# Nanobody variants against an ascorbate-specific EIIA protein

The target was the ascorbate-specific PTS system EIIA component from Mycoplasma pneumoniae: MTKLDFKAVLKQHHTVRLHQTAQDWKQAIQLCIHPLIAAKLVQPAYFDDILKSVAQYGPYFIIAENVAMPHAQNNGTVQQNCFSLVTLKEPVYFDNDPRPVRLLIGLAATSAAIHTTEALPQIAALVEDTQVVKDLLDCCDETSLFAVIDRVNLHKYLT

The starting binder was a nanobody (VHH) of 121 residues: EVQLVESGGGLVQPGGSLRLSCAASGFNIGFFSVIGWVRRAPGKGEELVAYIRPSSGTTDYADSVKGRFTISADISKNTAYLQMNSLRVEDTAVYYCAKAFDGPFGEFDHWGQGTLVTVSS

This is the structural model for those sequences.
């Protein structure tokens, strides 16, 4: 029985992409989700589901200053619980929204329970401190990135 | 540890007003949070009355309270509010504040102990 581990998943599936360039928010989400598709952790339709959710609800997953968490409900498109982490050289903006986004954390969970009790609490613990977010954005390689992650108690909100 | 403490309940006549407060601690309501008010009336199940994502100001309401209730948040005080106007007898319930990390599809993961609102002549 293995609990979802944010750092372990990123390492196992090689889903970190640092200092990327995106022309717009759709491309930024694509950078975030495509590694999950390529690793067969989610189906291509998962990306489409995220776009549909944004069309319906707006950018509901901008969760903190500079931070977005692209995700959608699992409609049979999520094969394994997974994360990705993308940082951008320059911010992207969602339509009619003044909030810049440079850190994107992709998220897919196989069930609502895992989403709520395991995935979200770890992401919340990671990005709640703006200095941690700044340090993540400054990382140029995975070694420094994981060193920043290691400074954070990702279990702070786990029950 | 995450805590939510409701206040502002009481006895009020029909047509009156009350303002409920939900003071949060152990997390920042302006960060990655949805705060909701859920009520439980005698002999009835739970009803999500209103919710807010304080970071964006996004709100939604149950049809039964639209136009009468207003949810708001003050991030600097880490507190959410429910302004209840034009109260009716059917609004009588225990009102719970609850939080979730995610919006419309997430389950609430922490709950307050509730505050009683009684609307009667």
């Amino acid at each position: 029985m293995t609990k979802l581990d944010f750092k372990a998943v990123l390492k196992q599936h090689h889903t970190v992409r640092l200092h990327q360039t995106a022309q717009d928010w759709k491309q930024a989400i694509q950078l975030c989700i495509h590694p999950l598709i390529a690793a067969k952790l989610v189906q291509p339709a998962y990306f489409d589901d995220i776009l549909k959710s944004v069309a319906q609800y707006g950018p509901y997953f901008i969760i903190a200053e500079n931070v977005a968490m692209p995700h959608a409900q699992n409609n049979g498109t999520v094969q394994q619980n997974c994360f990705s982490l993308v940082t951008l050289k320059e911010p992207v903006y969602f339509d009619n929204d003044p909030r810049p986004v440079r850190l994107l954390i992709g998220l897919a969970a196989t069930s609502a329970a895992i989403h709520t009790t395991e995935a979200l609490p770890q992401i919340a613990a990671l990005v709640e401190d703006t200095q941690v977010v700044k340090d993540l954005l400054d990382c140029c390689d995975e070694t420094s990135l994981f060193a920043v992650i290691d400074r954070v108690n990702l279990h702070k909100y786990l029950t | 540890e995450v805590q939510l403490v409701e206040s502002g309940g009481g006895l009020v006549q029909p047509g009156g007003s009350l303002r409920l407060s939900c003071a949060a601690s152990g997390f920042n309501i302006g960060f990655f949070s949805v705060i909701g008010w859920v009520r439980r009336a005698p002999g009835k199940g739970e009803e999500l009355v209103a919710y807010i994502r304080p970071s964006s100001g996004t709100t939604d309401y149950a049809d039964s309270v639209k136009g009468r209730f207003t949810i708001s948040a003050d991030i600097s005080k880490n507190t959410a509010y429910l302004q209840m106007n034009s109260l009716r007898v059917e609004d009588t319930a225990v009102y719970y504040c609850a939080k979730a990390f995610d919006g419309p599809f997430g389950e609430f993961d922490h709950w307050g102990q509730g505050t009683l609102v009684t609307v009667s002549s």

The site on the target combined helices and loops. Its helical residues included Tyr57, Ala112, His115, Thr116, Leu120, Pro121, Ala124, Val127 and Glu128, while loops supplied Tyr60, Ile63, Met69, His71, Ala72, Gln73 and Tyr157, among others.

Residues are numbered sequentially along each chain, without an antibody numbering scheme, and CDR1 to CDR3 are the nanobody's binding loops. Each design made one replacement in the current lead, the best sequence up to that point. All structures and binding effects were computed rather than measured, and they may be mistaken.

## 1. Glu107 to Gly

The first replacement removed the acidic side chain of the binder's Glu107, in CDR3. Its contacts were unknown, because the starting nanobody could not be placed reliably on the target. Predicted binding was essentially unchanged, and the starting sequence remained the current lead. The placement was still uncertain, so the design said little about this side chain's role at an interface.

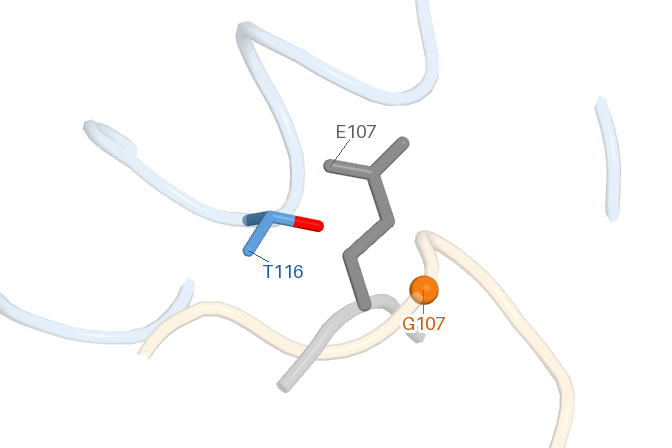
Binder Glu107 to Gly, with the old residue in gray, the new one in orange and target Thr116 in blue. Dashes in these pictures mark polar contacts in a single prediction; only those that persist from model to model count as bonds in the text.

## 2. Arg53 to Met

In the binder's CDR2, positively charged Arg53, which had no assignable partners, became neutral methionine. The replacement was predicted to be slightly harmful and was dropped. Neither version settled into a trustworthy position, so no contact explained the small loss.

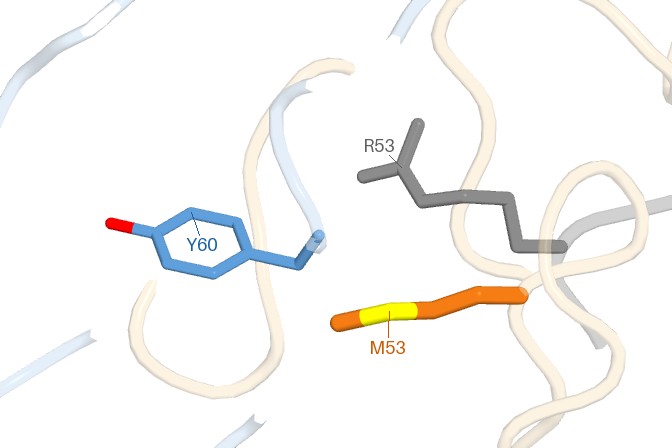
Binder Arg53 to Met, shown with target Tyr60.

## 3. Gly26 to Leu

The binder's Gly26, a CDR1 residue whose contacts were likewise unknown, gained the branched hydrophobic side chain of leucine. Predicted binding was reduced. The complex remained too poorly defined to show why.

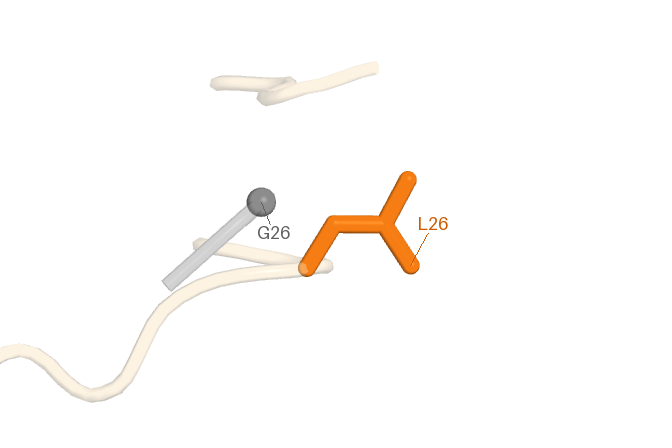
Binder Gly26 to Leu, with no target residue near enough to draw.

## 4. Phe31 to Asn

Also in CDR1, the binder's Phe31 exchanged its aromatic ring, as yet without established partners, for a small polar amide. Predicted binding was probably reduced, and phenylalanine stayed. Loss of hydrophobic surface was a plausible cause, but there was no dependable structure to support that inference.

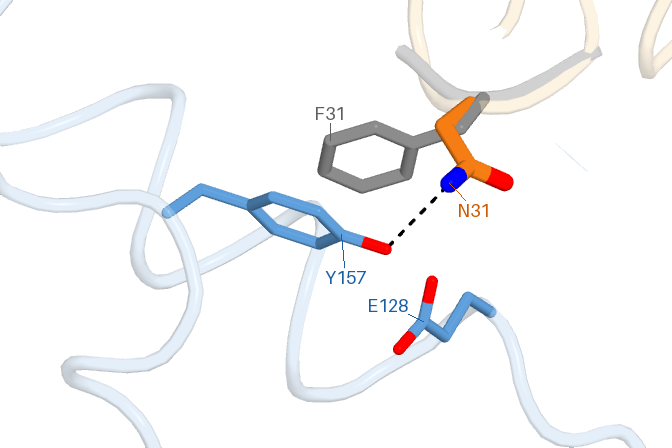
Binder Phe31 to Asn with target Glu128 and Tyr157, the old binder superimposed on the new pose.

## 5. Gly26 to Ser

This design gave the binder's Gly26, still without known contacts, a small hydroxyl-bearing side chain. Serine was predicted to be harmful, so the starting sequence remained the current lead. The nanobody's position was again unresolved. Since serine and leucine both did worse than glycine, bulk alone seemed an unlikely explanation.

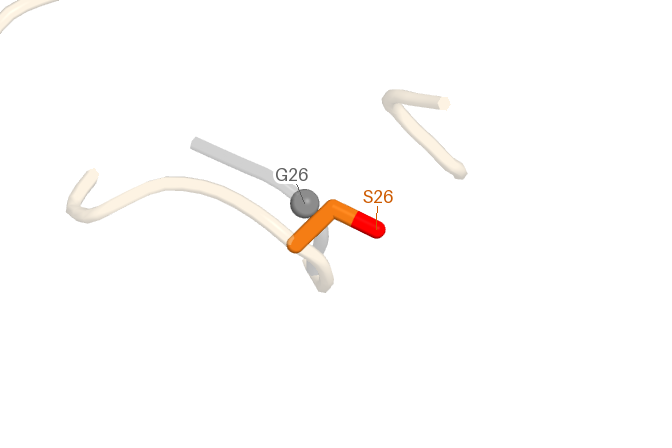
Binder Gly26 to Ser, with the old binder overlaid on the new pose and no target residue within drawing range.

## 6. Gly106 to Ala

A methyl group was added to the binder's Gly106, a CDR3 residue with no defined partners. Predicted binding was greatly improved, and this design became the current lead, carrying Ala106 forward.

The nanobody now took up a well-defined position, with Ala106 just grazing target His115, Thr116 and Leu120. Such light contact seemed too little to explain so large a gain. Alanine allows fewer backbone conformations than glycine, so it may have steadied CDR3 in a shape that fitted the site.

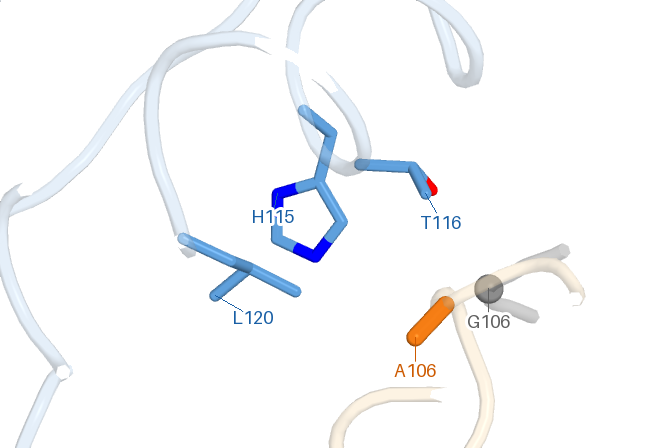
Binder Gly106 to Ala, shown with target His115, Thr116 and Leu120.

## 7. Phe105 to Pro

Proline replaced the binder's Phe105, whose ring extended from CDR3 to lie among target Tyr57, Tyr60, His71, Ala72 and Gln73. The replacement was predicted to be harmful and was not kept.

Pro105 made only glancing contact with target Ala112 and Thr116. Binder Pro104 also left target Tyr57, and binder Glu107 lost its backbone hydrogen bond to target Thr116. In CDR1, Phe27 gained contact with target Tyr157, Asn28 formed a backbone hydrogen bond to the same tyrosine, and Phe31 met target Ala64. These additions apparently could not compensate for vacating the aromatic pocket.

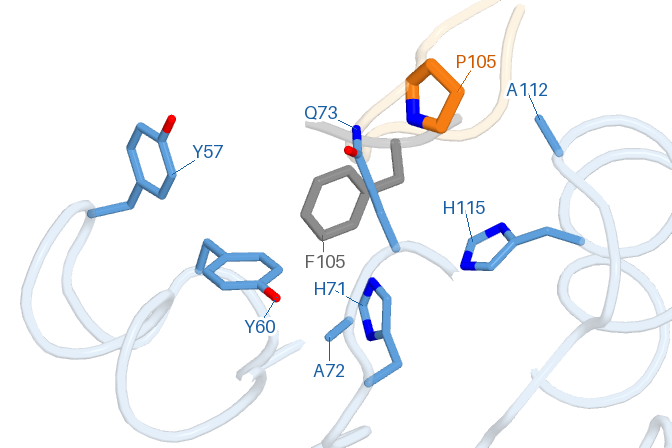
Binder Phe105 to Pro, shown with target Tyr57, Tyr60, His71, Ala72, Gln73, Ala112 and His115.

## 8. Gly26 to Tyr

In the current lead, the binder's Gly26 brushed target Tyr157. Replacing it with tyrosine was predicted to be harmless but brought no clear benefit, so glycine stayed.

The new ring touched target Tyr157 just as lightly, although the nanobody shifted. Binder Phe31 lost target Glu128 and gained Ile63, while binder Phe101 traded target Pro121 for Thr116. Binder Glu1 reached target Thr159, and binder Phe32 parted from target Leu120. The gains and losses may have roughly cancelled. Leucine and serine had been tried here before Ala106 was present, so they were not directly comparable.

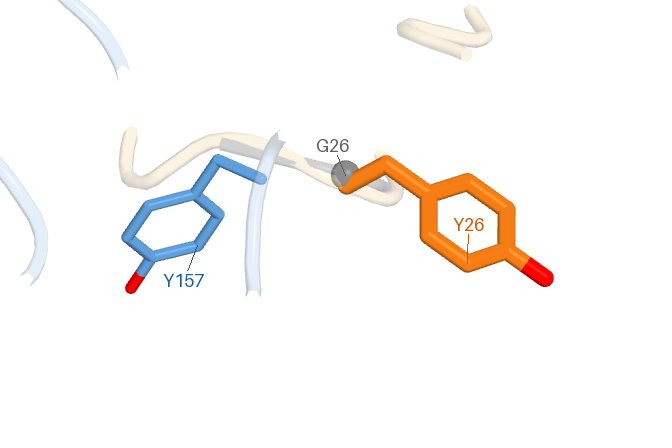
Binder Gly26 to Tyr with target Tyr157, the old binder superimposed on the new pose.

## 9. Phe32 to Met

The binder's Phe32, in CDR1, rested against the hydrophobic target residues Ile63 and Leu120. With methionine in its place, predicted binding was reduced, and the current lead stood.

Met32 retained target Ile63 but touched Ala124 instead of Leu120. Binder Phe27 and Phe101 picked up target Tyr157, and binder His110 met target Thr159. However, binder Pro104 and Phe105 both lost target Tyr57, and Phe105 also lost target Tyr60. A flexible chain probably supported this interface less well than a rigid ring.

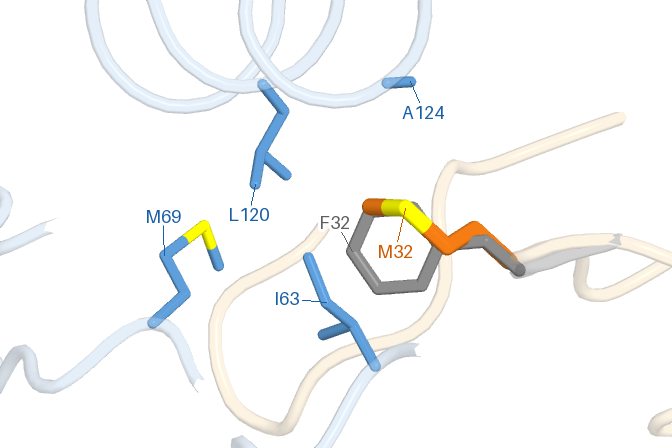
Binder Phe32 to Met, shown with target Ile63, Met69, Leu120 and Ala124.

## 10. Val34 to Ala

The binder's Val34, a CDR1 residue with no persistent target contact, was shortened to alanine. This was predicted to be helpful, and the design with both Ala34 and Ala106 became the current lead.

Ala34 made no lasting contact either, so direct interactions did not explain the gain. One possibility was that a smaller side chain let the binding loops settle more favorably against the body of the nanobody.

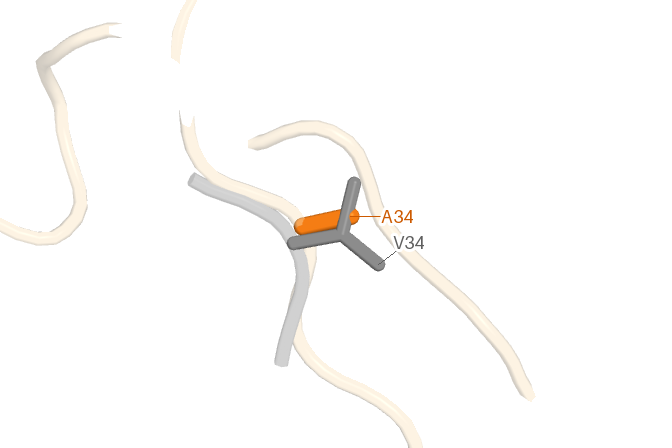
Binder Val34 to Ala, with no target residue close enough to appear.

## 11. Phe105 to Glu

Negatively charged glutamate replaced the binder's Phe105, which lay against target Tyr57, Tyr60, His71, Ala72 and Gln73. Predicted binding was sharply reduced, and the nanobody could no longer be placed with confidence. The likely cause was loss of the ring's fit, perhaps compounded by the cost of taking a carboxylate out of water.

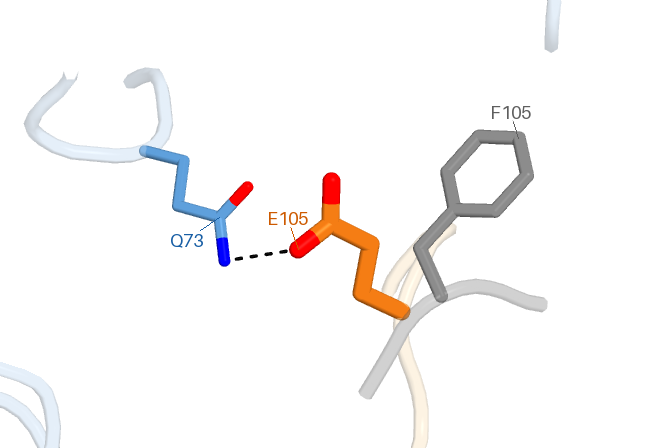
Binder Phe105 to Glu with target Gln73, the old binder overlaid on the new pose.

## 12. Phe32 to Leu

Leucine, still hydrophobic but smaller, replaced the binder's Phe32 beside target Ile63 and Leu120. The replacement was predicted to be very harmful, and no reliable arrangement of the complex remained. Together with the methionine result, this suggested that the patch favored the size and flat shape of phenylalanine as well as its hydrophobicity.

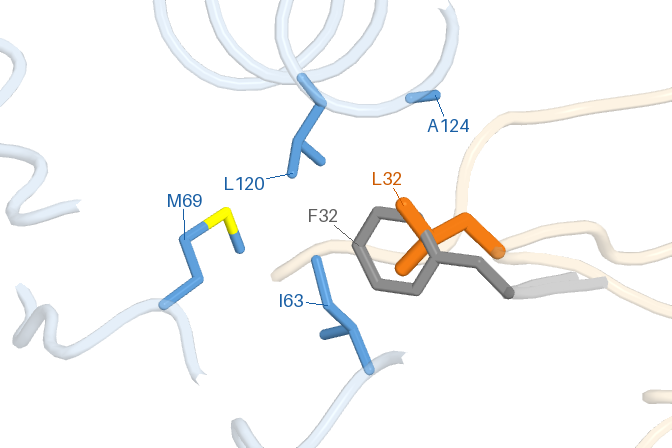
Binder Phe32 to Leu, shown with target Ile63, Met69, Leu120 and Ala124.

## 13. Phe105 to Lys

The binder's Phe105, seated by target Tyr57, Tyr60 and His71 through Gln73, became a long, positively charged lysine. Predicted binding was greatly reduced, and the nanobody's position became uncertain. Lysine can interact favorably with aromatic rings, but neither charge had served here, which pointed to the missing phenyl ring as the shared problem.

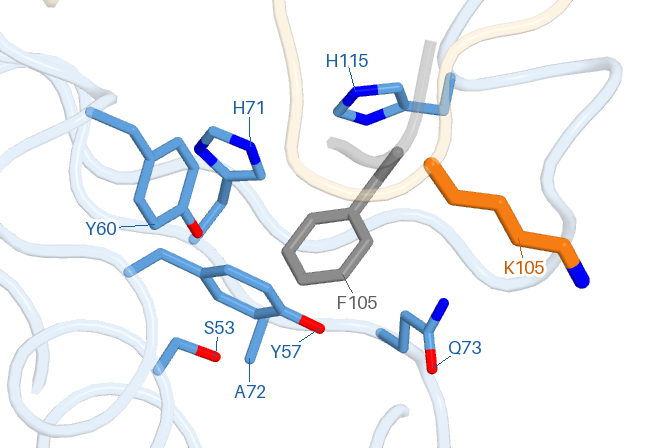
Binder Phe105 to Lys, shown with target Ser53, Tyr57, Tyr60, His71, Ala72, Gln73 and His115.

## 14. Phe105 to Met

Uncharged, hydrophobic methionine next replaced the binder's Phe105 in the pocket lined by target Tyr57, Tyr60 and His71. It was predicted to be strongly harmful, leaving no dependable contacts to inspect. Charge alone therefore could not explain the losses at this position. Proline, glutamate, lysine and methionine all lack a broad aromatic face, which was probably what suited the surrounding target rings.

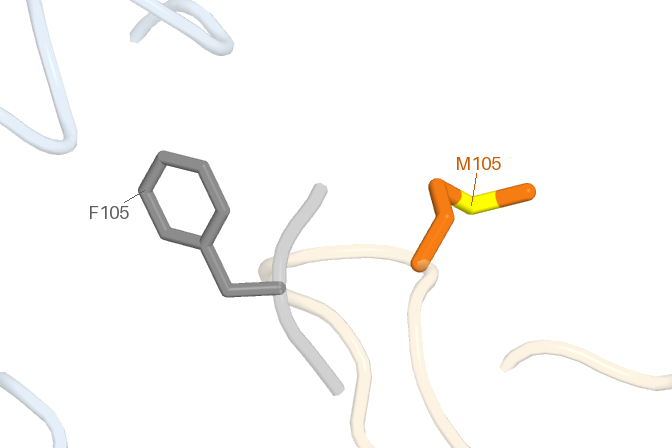
Binder Phe105 to Met, with the old binder superimposed on the new pose and no target residue near enough to draw.

## 15. Phe32 to Val

Short, branched valine took the place of the binder's Phe32, the partner of target Ile63 and Leu120. Predicted binding was severely reduced, and the model gave no convincing placement. Valine probably could not span the hydrophobic surface that the ring had covered.

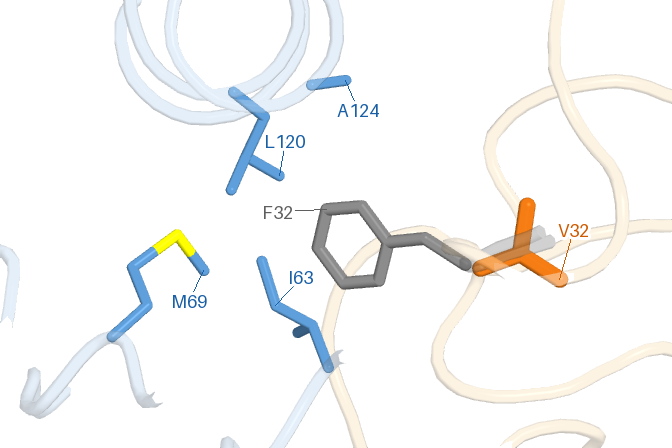
Binder Phe32 to Val, shown with target Ile63, Met69, Leu120 and Ala124.

## 16. Phe32 to Met, with Ala34 present

The binder's Phe32, still against target Ile63 and Leu120, was changed to methionine, this time with alanine at nearby position 34. The replacement was predicted to be harmful, so the current lead kept its phenylalanine.

As in design 9, Met32 contacted target Ile63 and Ala124 but lost Leu120. The penalty was milder than for leucine or valine, possibly because the longer chain reproduced more of the ring's reach.

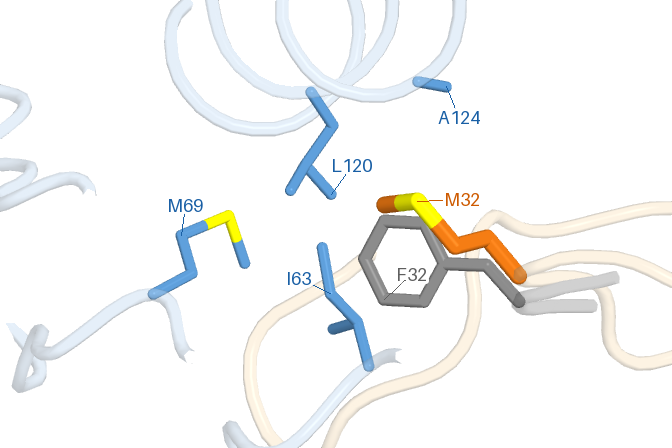
Binder Phe32 to Met, drawn alongside target Ile63, Met69, Leu120 and Ala124.

## 17. Gly103 to Thr

The binder's Gly103, in CDR3, had no consistent contact with the target and was replaced by threonine. Predicted binding was greatly improved, and this design became the current lead.

Thr103 lay against target His71 and formed a hydrogen bond to target His115. Threonine carries both a methyl and a hydroxyl group, which plausibly suited histidines offering ring surfaces and polar nitrogens. Its branched side chain may also have restrained the loop.

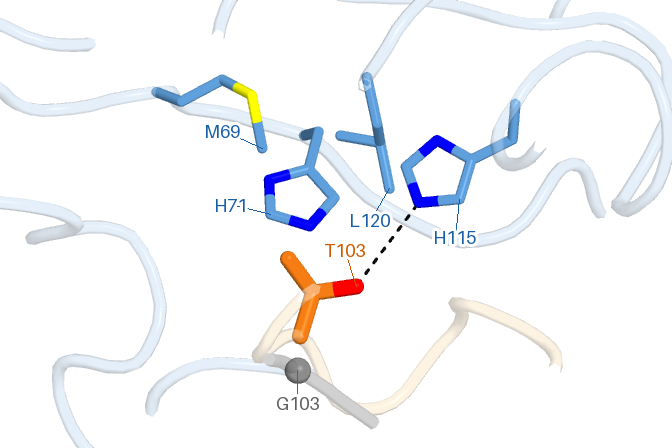
Binder Gly103 to Thr, shown with target Met69, His71, His115 and Leu120.

## The final design and what the target favored

Design 17 was the best overall, with predicted binding far better than at the start. It combined Val34 to Ala, Gly103 to Thr and Gly106 to Ala: EVQLVESGGGLVQPGGSLRLSCAASGFNIGFFSAIGWVRRAPGKGEELVAYIRPSSGTTDYADSVKGRFTISADISKNTAYLQMNSLRVEDTAVYYCAKAFDTPFAEFDHWGQGTLVTVSS

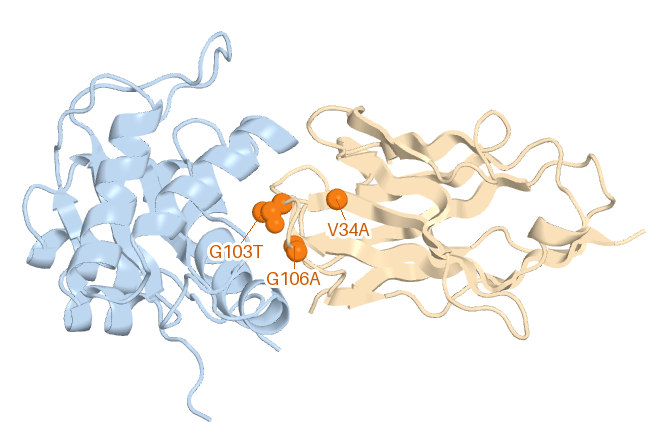
The whole final complex, with the target in pale blue, the binder in pale orange and the side chains that differ from the start as orange spheres.

The predictions favored a binder anchored by phenylalanine at positions 105 and 32. Binder Phe105 sat among target Tyr57, Tyr60, His71, Ala72 and Gln73, with binder Pro104 against the same tyrosines. Binder Phe32 covered target Ile63, Leu120 and Ala124.

Other residues extended this interface. Binder Phe101 met target Leu120, Pro121 and Ala124, and binder Phe31 met target Ala124, Val127 and Glu128. Binder Glu107 rested on target Ala112 and Thr116, with a backbone hydrogen bond to the latter. Preferences at these supporting positions were less certain, since Phe101 and Pro104 were never varied, and Phe31 and Glu107 were replaced only before the complex was well defined.

Around the anchors, the predictions favored alanine over glycine at binder position 106, threonine at 103 to engage target His71 and His115, and alanine over valine at 34, which had no steady target contact. They showed no advantage in adding a side chain at 26. Above all, they argued against giving up the aromatic ring at 32 or 105, even for the nonaromatic hydrophobic side chains tried there.